# Mutating a minibinder against dephospho-CoA kinase

Dephospho-CoA kinase catalyses the last step of coenzyme A synthesis. The target here came from an unclassified Elusimicrobiota bacterium and may represent one domain of the enzyme.

Target sequence: MRIIGLTGGIASGKSLVLNEFQRVGISIISADAIAREIFYKKDVLIEVKKIFGTVDRNRIANIIFSNSKKKKLLEKIIHPKVVFELRKQIDKLRKRKLKIVIVDIPLLYEVGLEYLFNKIIVVNCSKEQQIERLIKRDKISIKEALKKIKSQITLSNKINKADYVIDNKDTKSKIKKEVKKILDKIL

The site centred on a helix bearing hydrophobic P80, V83 and F84, then charged R87, D91 and R94, and on a neighbouring stretch around Y115. A 64-residue minibinder met this surface mainly with its second and third helices.

Starting binder: MSAEDLTLEEKIAIVRRRVEEAEDPWDALEELEKLFEWFGGLTPDEFHRLFRAFAEAIEEKRRR

In silico complex, binder last:
């Protein structure tokens, strides 16, 4: 079974690409869904409350945006547990003899998980699209949107490391063609 | 049985050997889970250092 990482830049539009993979019958594992499930486990909530004084995800997101020490502490708690749960879910799919699985990991390169994947797909868009989508999605200023983009590895650097790039600058019909092209190469 | 007598450096060496012996990163990760269960009593810092050593070993092997 081929285990393919999928990532992109912040607000690059990965959901359109993921929806197309799902539409053609490809199994998707969401690292964000796993991380959310792990966050609410009793042992994790105890540690989170010790570090942050709260278990409110919005308050914690605001804290870690500006506090790199607390961000690293949270990552130390969550990251290994996410990776072990990913292994468990992948093992189940291997037993079903699936040919391919896509693992959606928004921060794949930032957390250093590229070593786990046979191939990595990066969803690309323009910086202008990232800014516009961030402002709309998160209801933040242009200055705050630029700060969030700067906090991550640049989309250009991710593209240089990727095995495949899907361009989300134009239309949905182009995404269908790019997904088919990638599947023809992998399958 | 003798996991309590192992230093962190010895545990790292065991992790690195299991990575070298594994067929792929996901098989190596299964071995790491078994090792963490056997080591037992790991502090969060020890857990992180062992996991980092695992990731580094996988990356080194892949480059060969």
């Amino acid at each position: 079974m081929r285990i393919i990482g999928l990532t992109g830049g912040i607000a690059s539009g990965k959901s359109l690409v993921l929806n197309e993979f799902q539409r053609v019958g490809i199994s998707i594992i969401s690292a964000d869904a796993i991380a959310r499930e792990i966050f609410y486990k009793k042992d994790v909530l105890i540690e989170v409350k010790k570090i942050f004084g709260t278990v409110d995800r919005n308050r914690i997101a605001n804290i870690i945006f500006s506090n790199s020490k607390k961000k690293k502490l949270l990552e130390k708690i969550i990251h290994p547990k996410v990776v072990f749960e990913l292994r468990k879910q992948i093992d189940k799919l291997r037993k079903r003899k699936l040919k391919i699985v896509i693992v959606d990991i928004p921060l794949l390169y930032e957390v250093g998980l590229e070593y786990l994947f046979n191939k990595i797909i990066v969803v690309n868009c323009s910086k202008e699209q990232q800014i516009e989508r961030l402002i709309k999605r998160d209801k933040i200023s242009i200055k705050e949107a630029l700060k969030k983009i700067k906090s991550q590895i640049t989309l250009s650097n991710k593209i240089n490391k990727a095995d495949y790039v899907i361009d989300n600058k134009d239309t949905k019909s182009k995404i269908k063609k790019e997904v088919k092209k990638i599947l023809d190469k992998i399958l | 049985m003798s996991a309590e007598d192992l230093t962190l450096e010895e545990k790292i060496a065991i992790v690195r050997r299991r990575v070298e012996e594994a067929e792929d990163p996901w098989d190596a990760l299964e071995e790491l889970e078994k090792l963490f269960e056997w080591f037992g009593g790991l502090t969060p810092d020890e857990f992180h250092r062992l996991f980092r050593a695992f990731a580094e070993a996988i990356e080194e092997k892949r480059r060969r």

All structures and binding changes described here were computed by a model assessing predicted interfaces, not measured. Each trial mutated the working design, meaning the best so far, and was compared with it.

## Trial 1: R62→K

R62→K left predicted binding about the same and was not kept. In helix 3, arginine had touched target Y115 and hydrogen-bonded to the E114 backbone. Lysine kept the touch and bonded to the Y115 backbone instead, apparently an even trade.

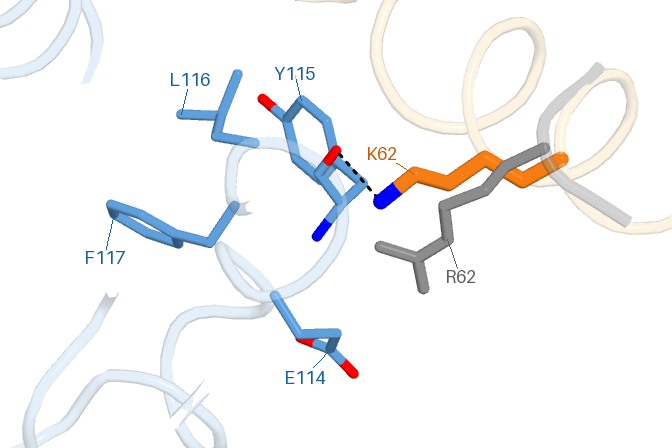
R62→K near target E114 and Y115, with the old side chain gray, the new one orange and target residues blue. Each close-up shows one of several predicted models, with close polar atoms joined by dashes; a bond that most other predictions lack is treated as absent in the text.

## Trial 2: D24→E and E30→T

With D24→E and E30→T, predicted affinity decreased. Binder loop residue D24 had formed a salt bridge with target R94, while E30 in helix 2 lay against target R87. The variant could not be placed reliably, and neither mutation can be blamed alone.

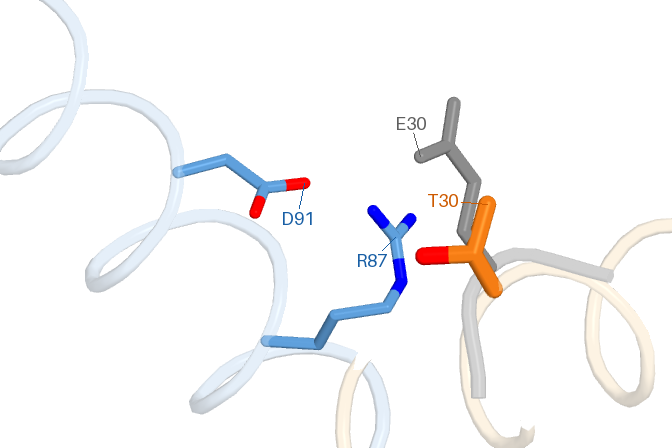
E30→T beside target R87 and D91.

## Trial 3: E56→Q

E56→Q made no appreciable difference to predicted binding and was dropped. Neither side chain at this helix 3 position touched the target consistently, which probably explains the tolerance.

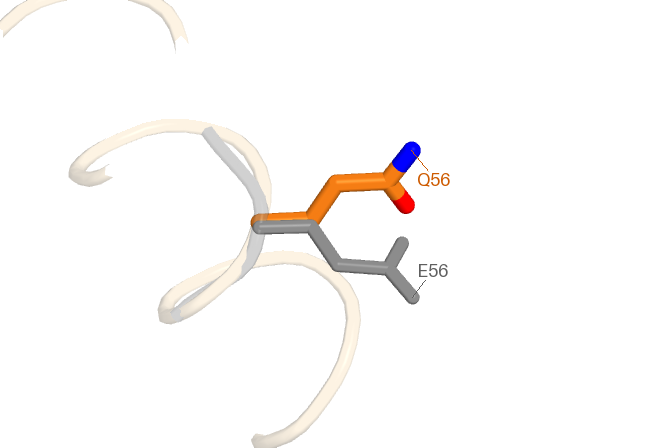
E56→Q, with no target residue close enough to draw.

## Trial 4: L29→A

L29→A produced a far poorer predicted binder. From helix 2, leucine had nestled against target V83, F84 and R87, whereas the alanine variant had no dependable placement. A lone methyl group was probably too small to cover this hydrophobic patch.

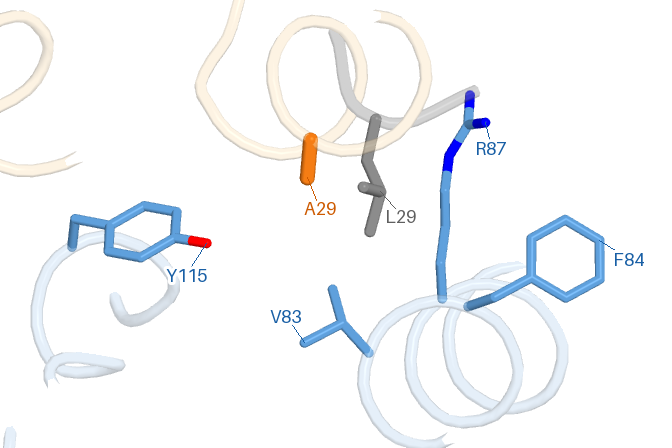
L29→A facing target V83, F84 and R87.

## Trial 5: D24→S and L29→Y

Combining D24→S with L29→Y greatly reduced predicted binding and left the binder's position uncertain. Serine cannot form the salt bridge to target R94, and tyrosine may have crowded the V83 and F84 patch. Either change, or both, could be responsible.

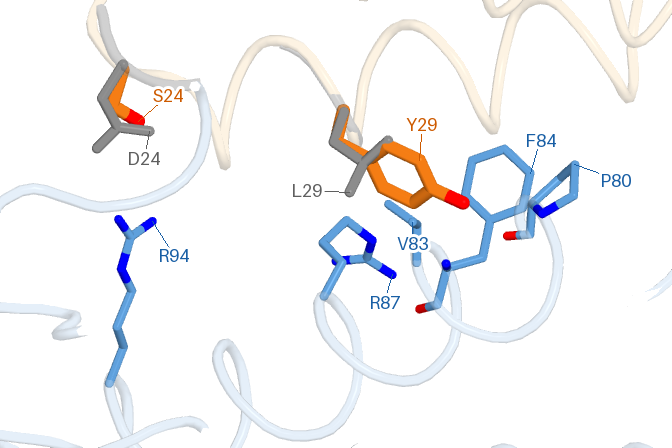
L29→Y and D24→S laid onto the earlier design's pose, with target V83, F84, R87 and R94.

## Trial 6: R62→E

Predicted affinity decreased sharply with R62→E. No reliable arrangement emerged, but the chemistry suggests a reason: arginine and lysine can donate hydrogen bonds to the target's backbone carbonyls, whereas negatively charged glutamate cannot and may repel target E114.

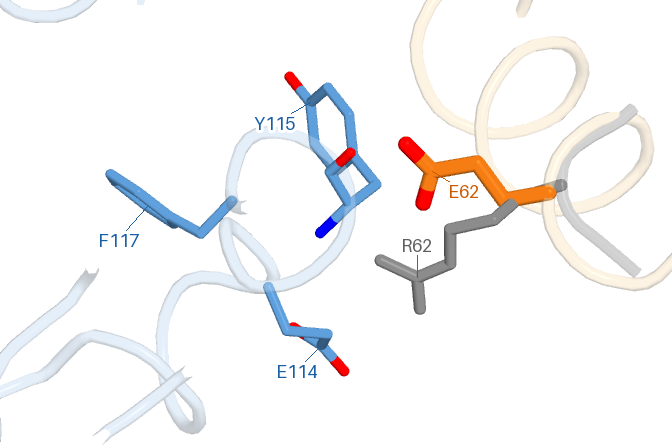
R62→E laid onto the earlier design's pose, near target E114, Y115 and F117.

## Trial 7: E30→R and R63→A

E30→R with R63→A improved predicted binding, and both entered the working design. Binder R30 maintained contact with target R87 and added a salt bridge to D91, despite approaching positively charged R94. Binder position 63 had no lasting contact before or after, so the bridge is a plausible explanation, though it was not tested alone.

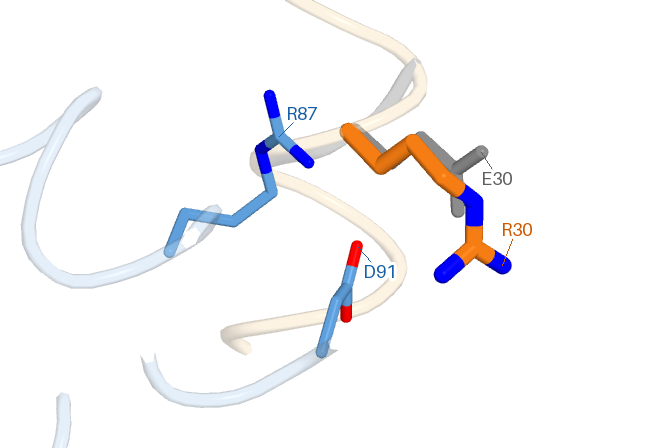
E30→R beside target R87 and D91.

## Trial 8: R30→Y

Predicted binding was essentially unchanged by R30→Y, so arginine stayed. Tyrosine still rested against target R87, giving up the D91 bridge but also the like-charge encounter with R94. Those effects may have cancelled.

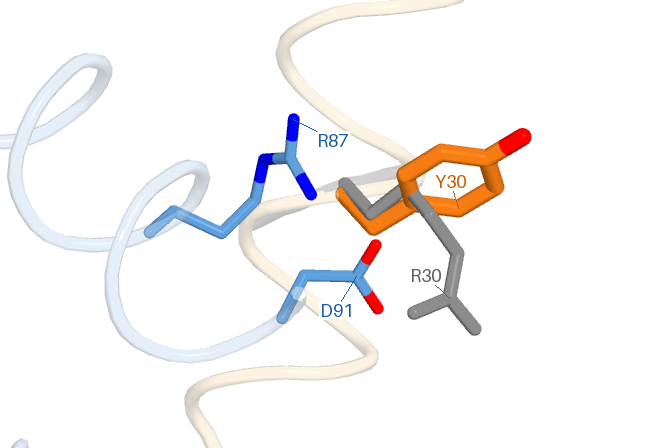
R30→Y beside target R87 and D91.

## Trial 9: P44→F and E59→R

P44→F and E59→R together increased predicted affinity and were carried forward. Early in helix 3, phenylalanine reached target K76, where proline had made no stable contact. Farther along, glutamate had only grazed target Y115, while arginine lay against it and hydrogen-bonded to the G112 backbone. Both additions may have helped.

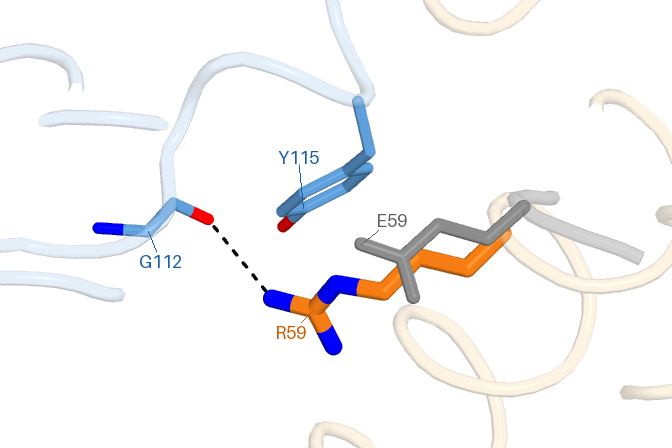
E59→R near target G112 and Y115.

## Trial 10: A55→S

A55→S gave a comparable predicted binder and was not adopted. Both small side chains in helix 3 touched target Y115, and the added hydroxyl seemed to offer little.

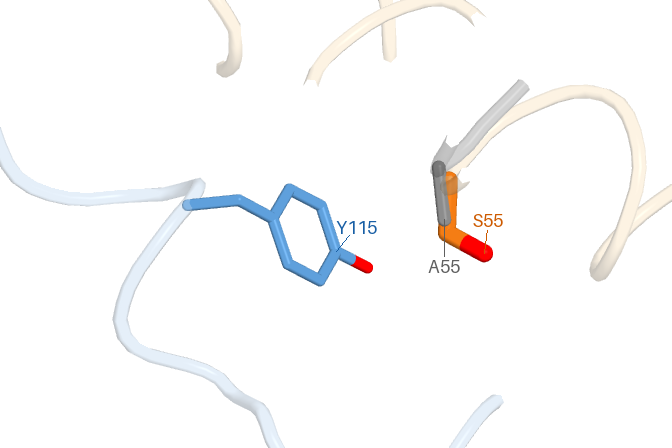
A55→S next to target Y115.

## Trial 11: S2→N, I14→L, D27→Y and R62→K

S2→N, I14→L, D27→Y and R62→K yielded a better predicted binder, which became the working design. Binder positions 2 (loop) and 14 (helix 1) had no persistent target contact in either form. In helix 2, Y27 gave up aspartate's salt bridge to target R94. K62 preserved arginine's hydrogen bonds, by then to the target's Y115 and F117 backbone, but lost its packing against Y115. These contacts do not explain the gain.

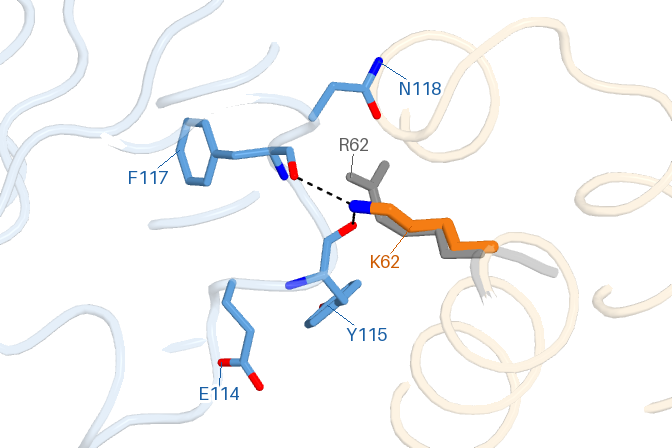
R62→K near target E114, Y115, F117 and N118.

## Trial 12: D24→T and R30→H

D24→T with R30→H reduced predicted binding. Threonine lost the salt bridge to target R94, and histidine exchanged the D91 bridge for packing and a hydrogen bond with target R87. Losing both charge pairs may have outweighed the relief from nearby like charges.

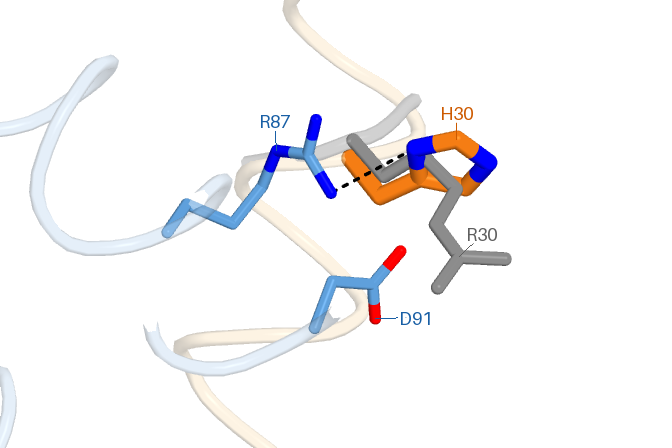
R30→H beside target R87 and D91.

## Trial 13: E33→H and R59→K

After E33→H and R59→K, predicted affinity decreased steeply. Histidine in helix 2 still touched target F84, but the R87 salt bridge became a hydrogen bond. Lysine stayed against target Y115 without bonding to G112. Binder H48 and F51 also lost contacts, suggesting that the pair disturbed the wider interface.

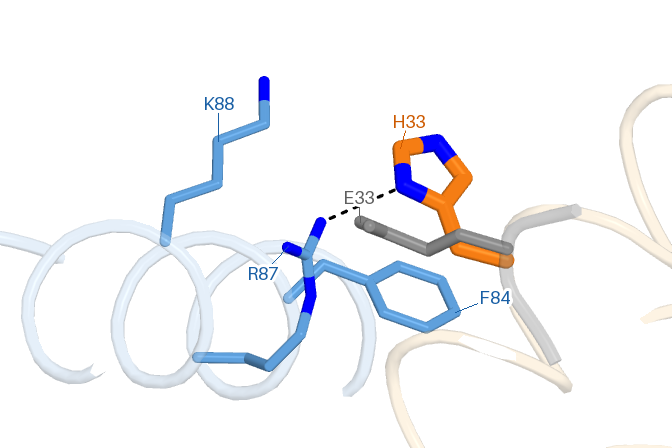
E33→H near target F84, R87 and K88.

## Trial 14: D24→N and F51→L

D24→N plus F51→L made a much poorer predicted binder. Neutral asparagine lost the bridge to target R94. In helix 3, phenylalanine had covered target P80, V83 and F84, while leucine reached only P80, and binder H48 lost contacts too. Both charge pairing and hydrophobic coverage may have mattered.

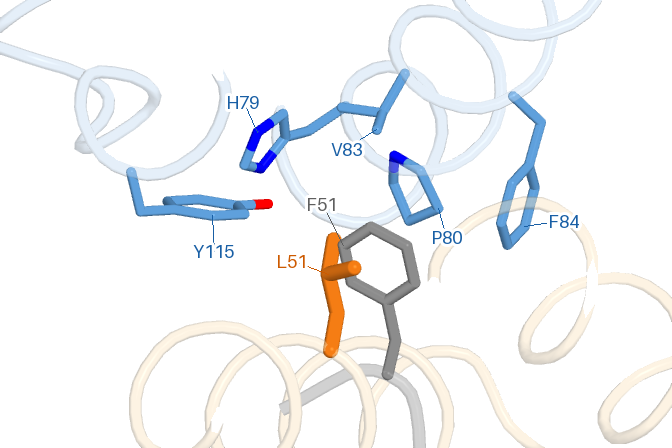
F51→L facing target P80, V83 and F84.

## Trial 15: L29→V

L29→V increased predicted affinity and was kept. Valine met target V83, F84 and R87 just as leucine had, so the partners alone do not explain the result. It may have fitted more comfortably while retaining bulk that alanine lacked. A like-charge approach between binder R52 and target K76 also disappeared.

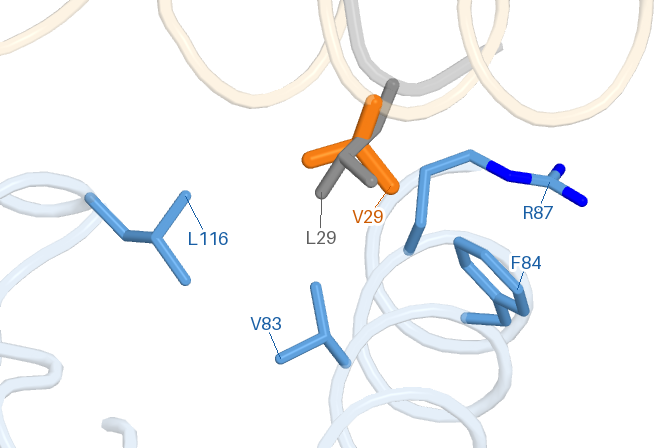
L29→V facing target V83, F84 and R87.

## Trial 16: R59→F

Predicted binding was reduced by R59→F. Phenylalanine held neither the hydrogen bond to the target's G112 backbone nor the contact with Y115. This spot appears to suit a long hydrogen-bond donor better than an aromatic ring.

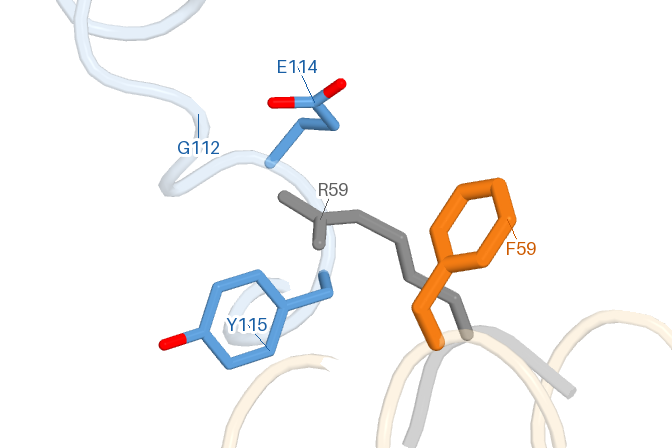
R59→F near target G112, E114 and Y115.

## Trial 17: W26→V

W26→V decreased predicted affinity. Tryptophan in helix 2 had sat among target I3, L86, R87, I90, L116 and F117, hydrogen-bonding to the L116 backbone. Valine picked up target R94 but lost L86, L116, F117 and the hydrogen bond, probably leaving the pocket underfilled.

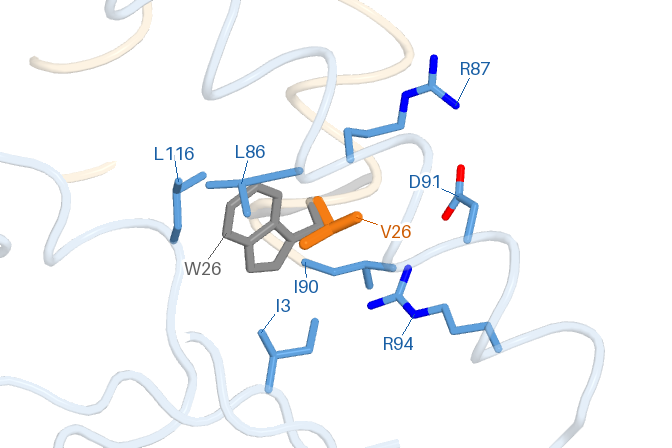
W26→V among target I3, L86, I90 and L116.

## Trial 18: L32→F

L32→F improved predicted binding and joined the working design. Both residues in helix 2 touched target F84, but an aromatic ring may have matched it better. Binder F36 and F51 lost contact with F84, while K62 gained a hydrogen bond to the target's E114 backbone.

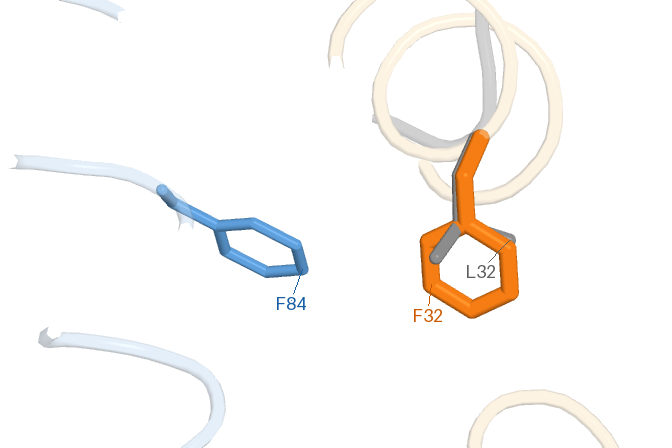
L32→F next to target F84.

## The final design

The trial 18 variant was the best overall, a far better predicted binder than the start. It carried S2→N, I14→L, D27→Y, L29→V, E30→R, L32→F, P44→F, E59→R, R62→K and R63→A. In its modelled complex, binder Y27 also hydrogen-bonded to target R94, and binder R59 formed a salt bridge with target E114.

Final binder: MNAEDLTLEEKIALVRRRVEEAEDPWYAVREFEKLFEWFGGLTFDEFHRLFRAFAEAIREKKAR

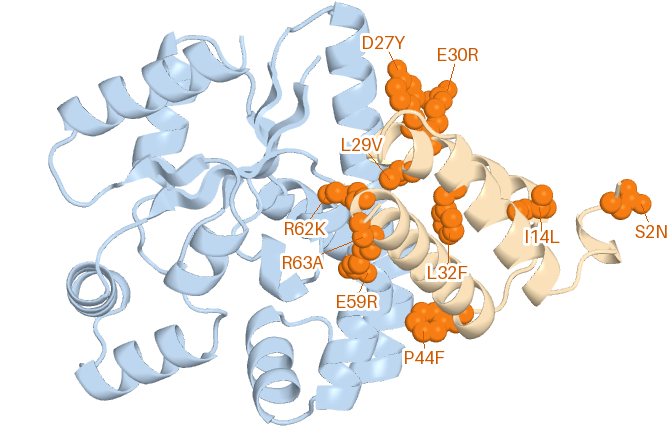
The final complex, with the target pale blue, the binder pale orange and side chains that differ from the start as orange spheres.

## What this target wants from a binder

The predictions favored a well-fitted hydrophobic centre: tryptophan at binder position 26 for the pocket by target L116, valine at 29 and phenylalanine at 32 against target F84, and probably phenylalanine at 51 over target P80 and V83.

Around that centre, they favored long, positive hydrogen-bond donors facing the target backbone from G112 to F117, with arginine at binder position 59 and lysine or arginine at 62. Acidic binder residues D24 and E33, paired with target R94 and R87, looked worth preserving, although they were only changed alongside other positions. Binder position 30 accepted arginine or tyrosine.

The clearest changes to avoid, by these predictions, were shrinking W26 to valine, cutting position 29 down to alanine, replacing R59 with phenylalanine and putting a negative charge at 62.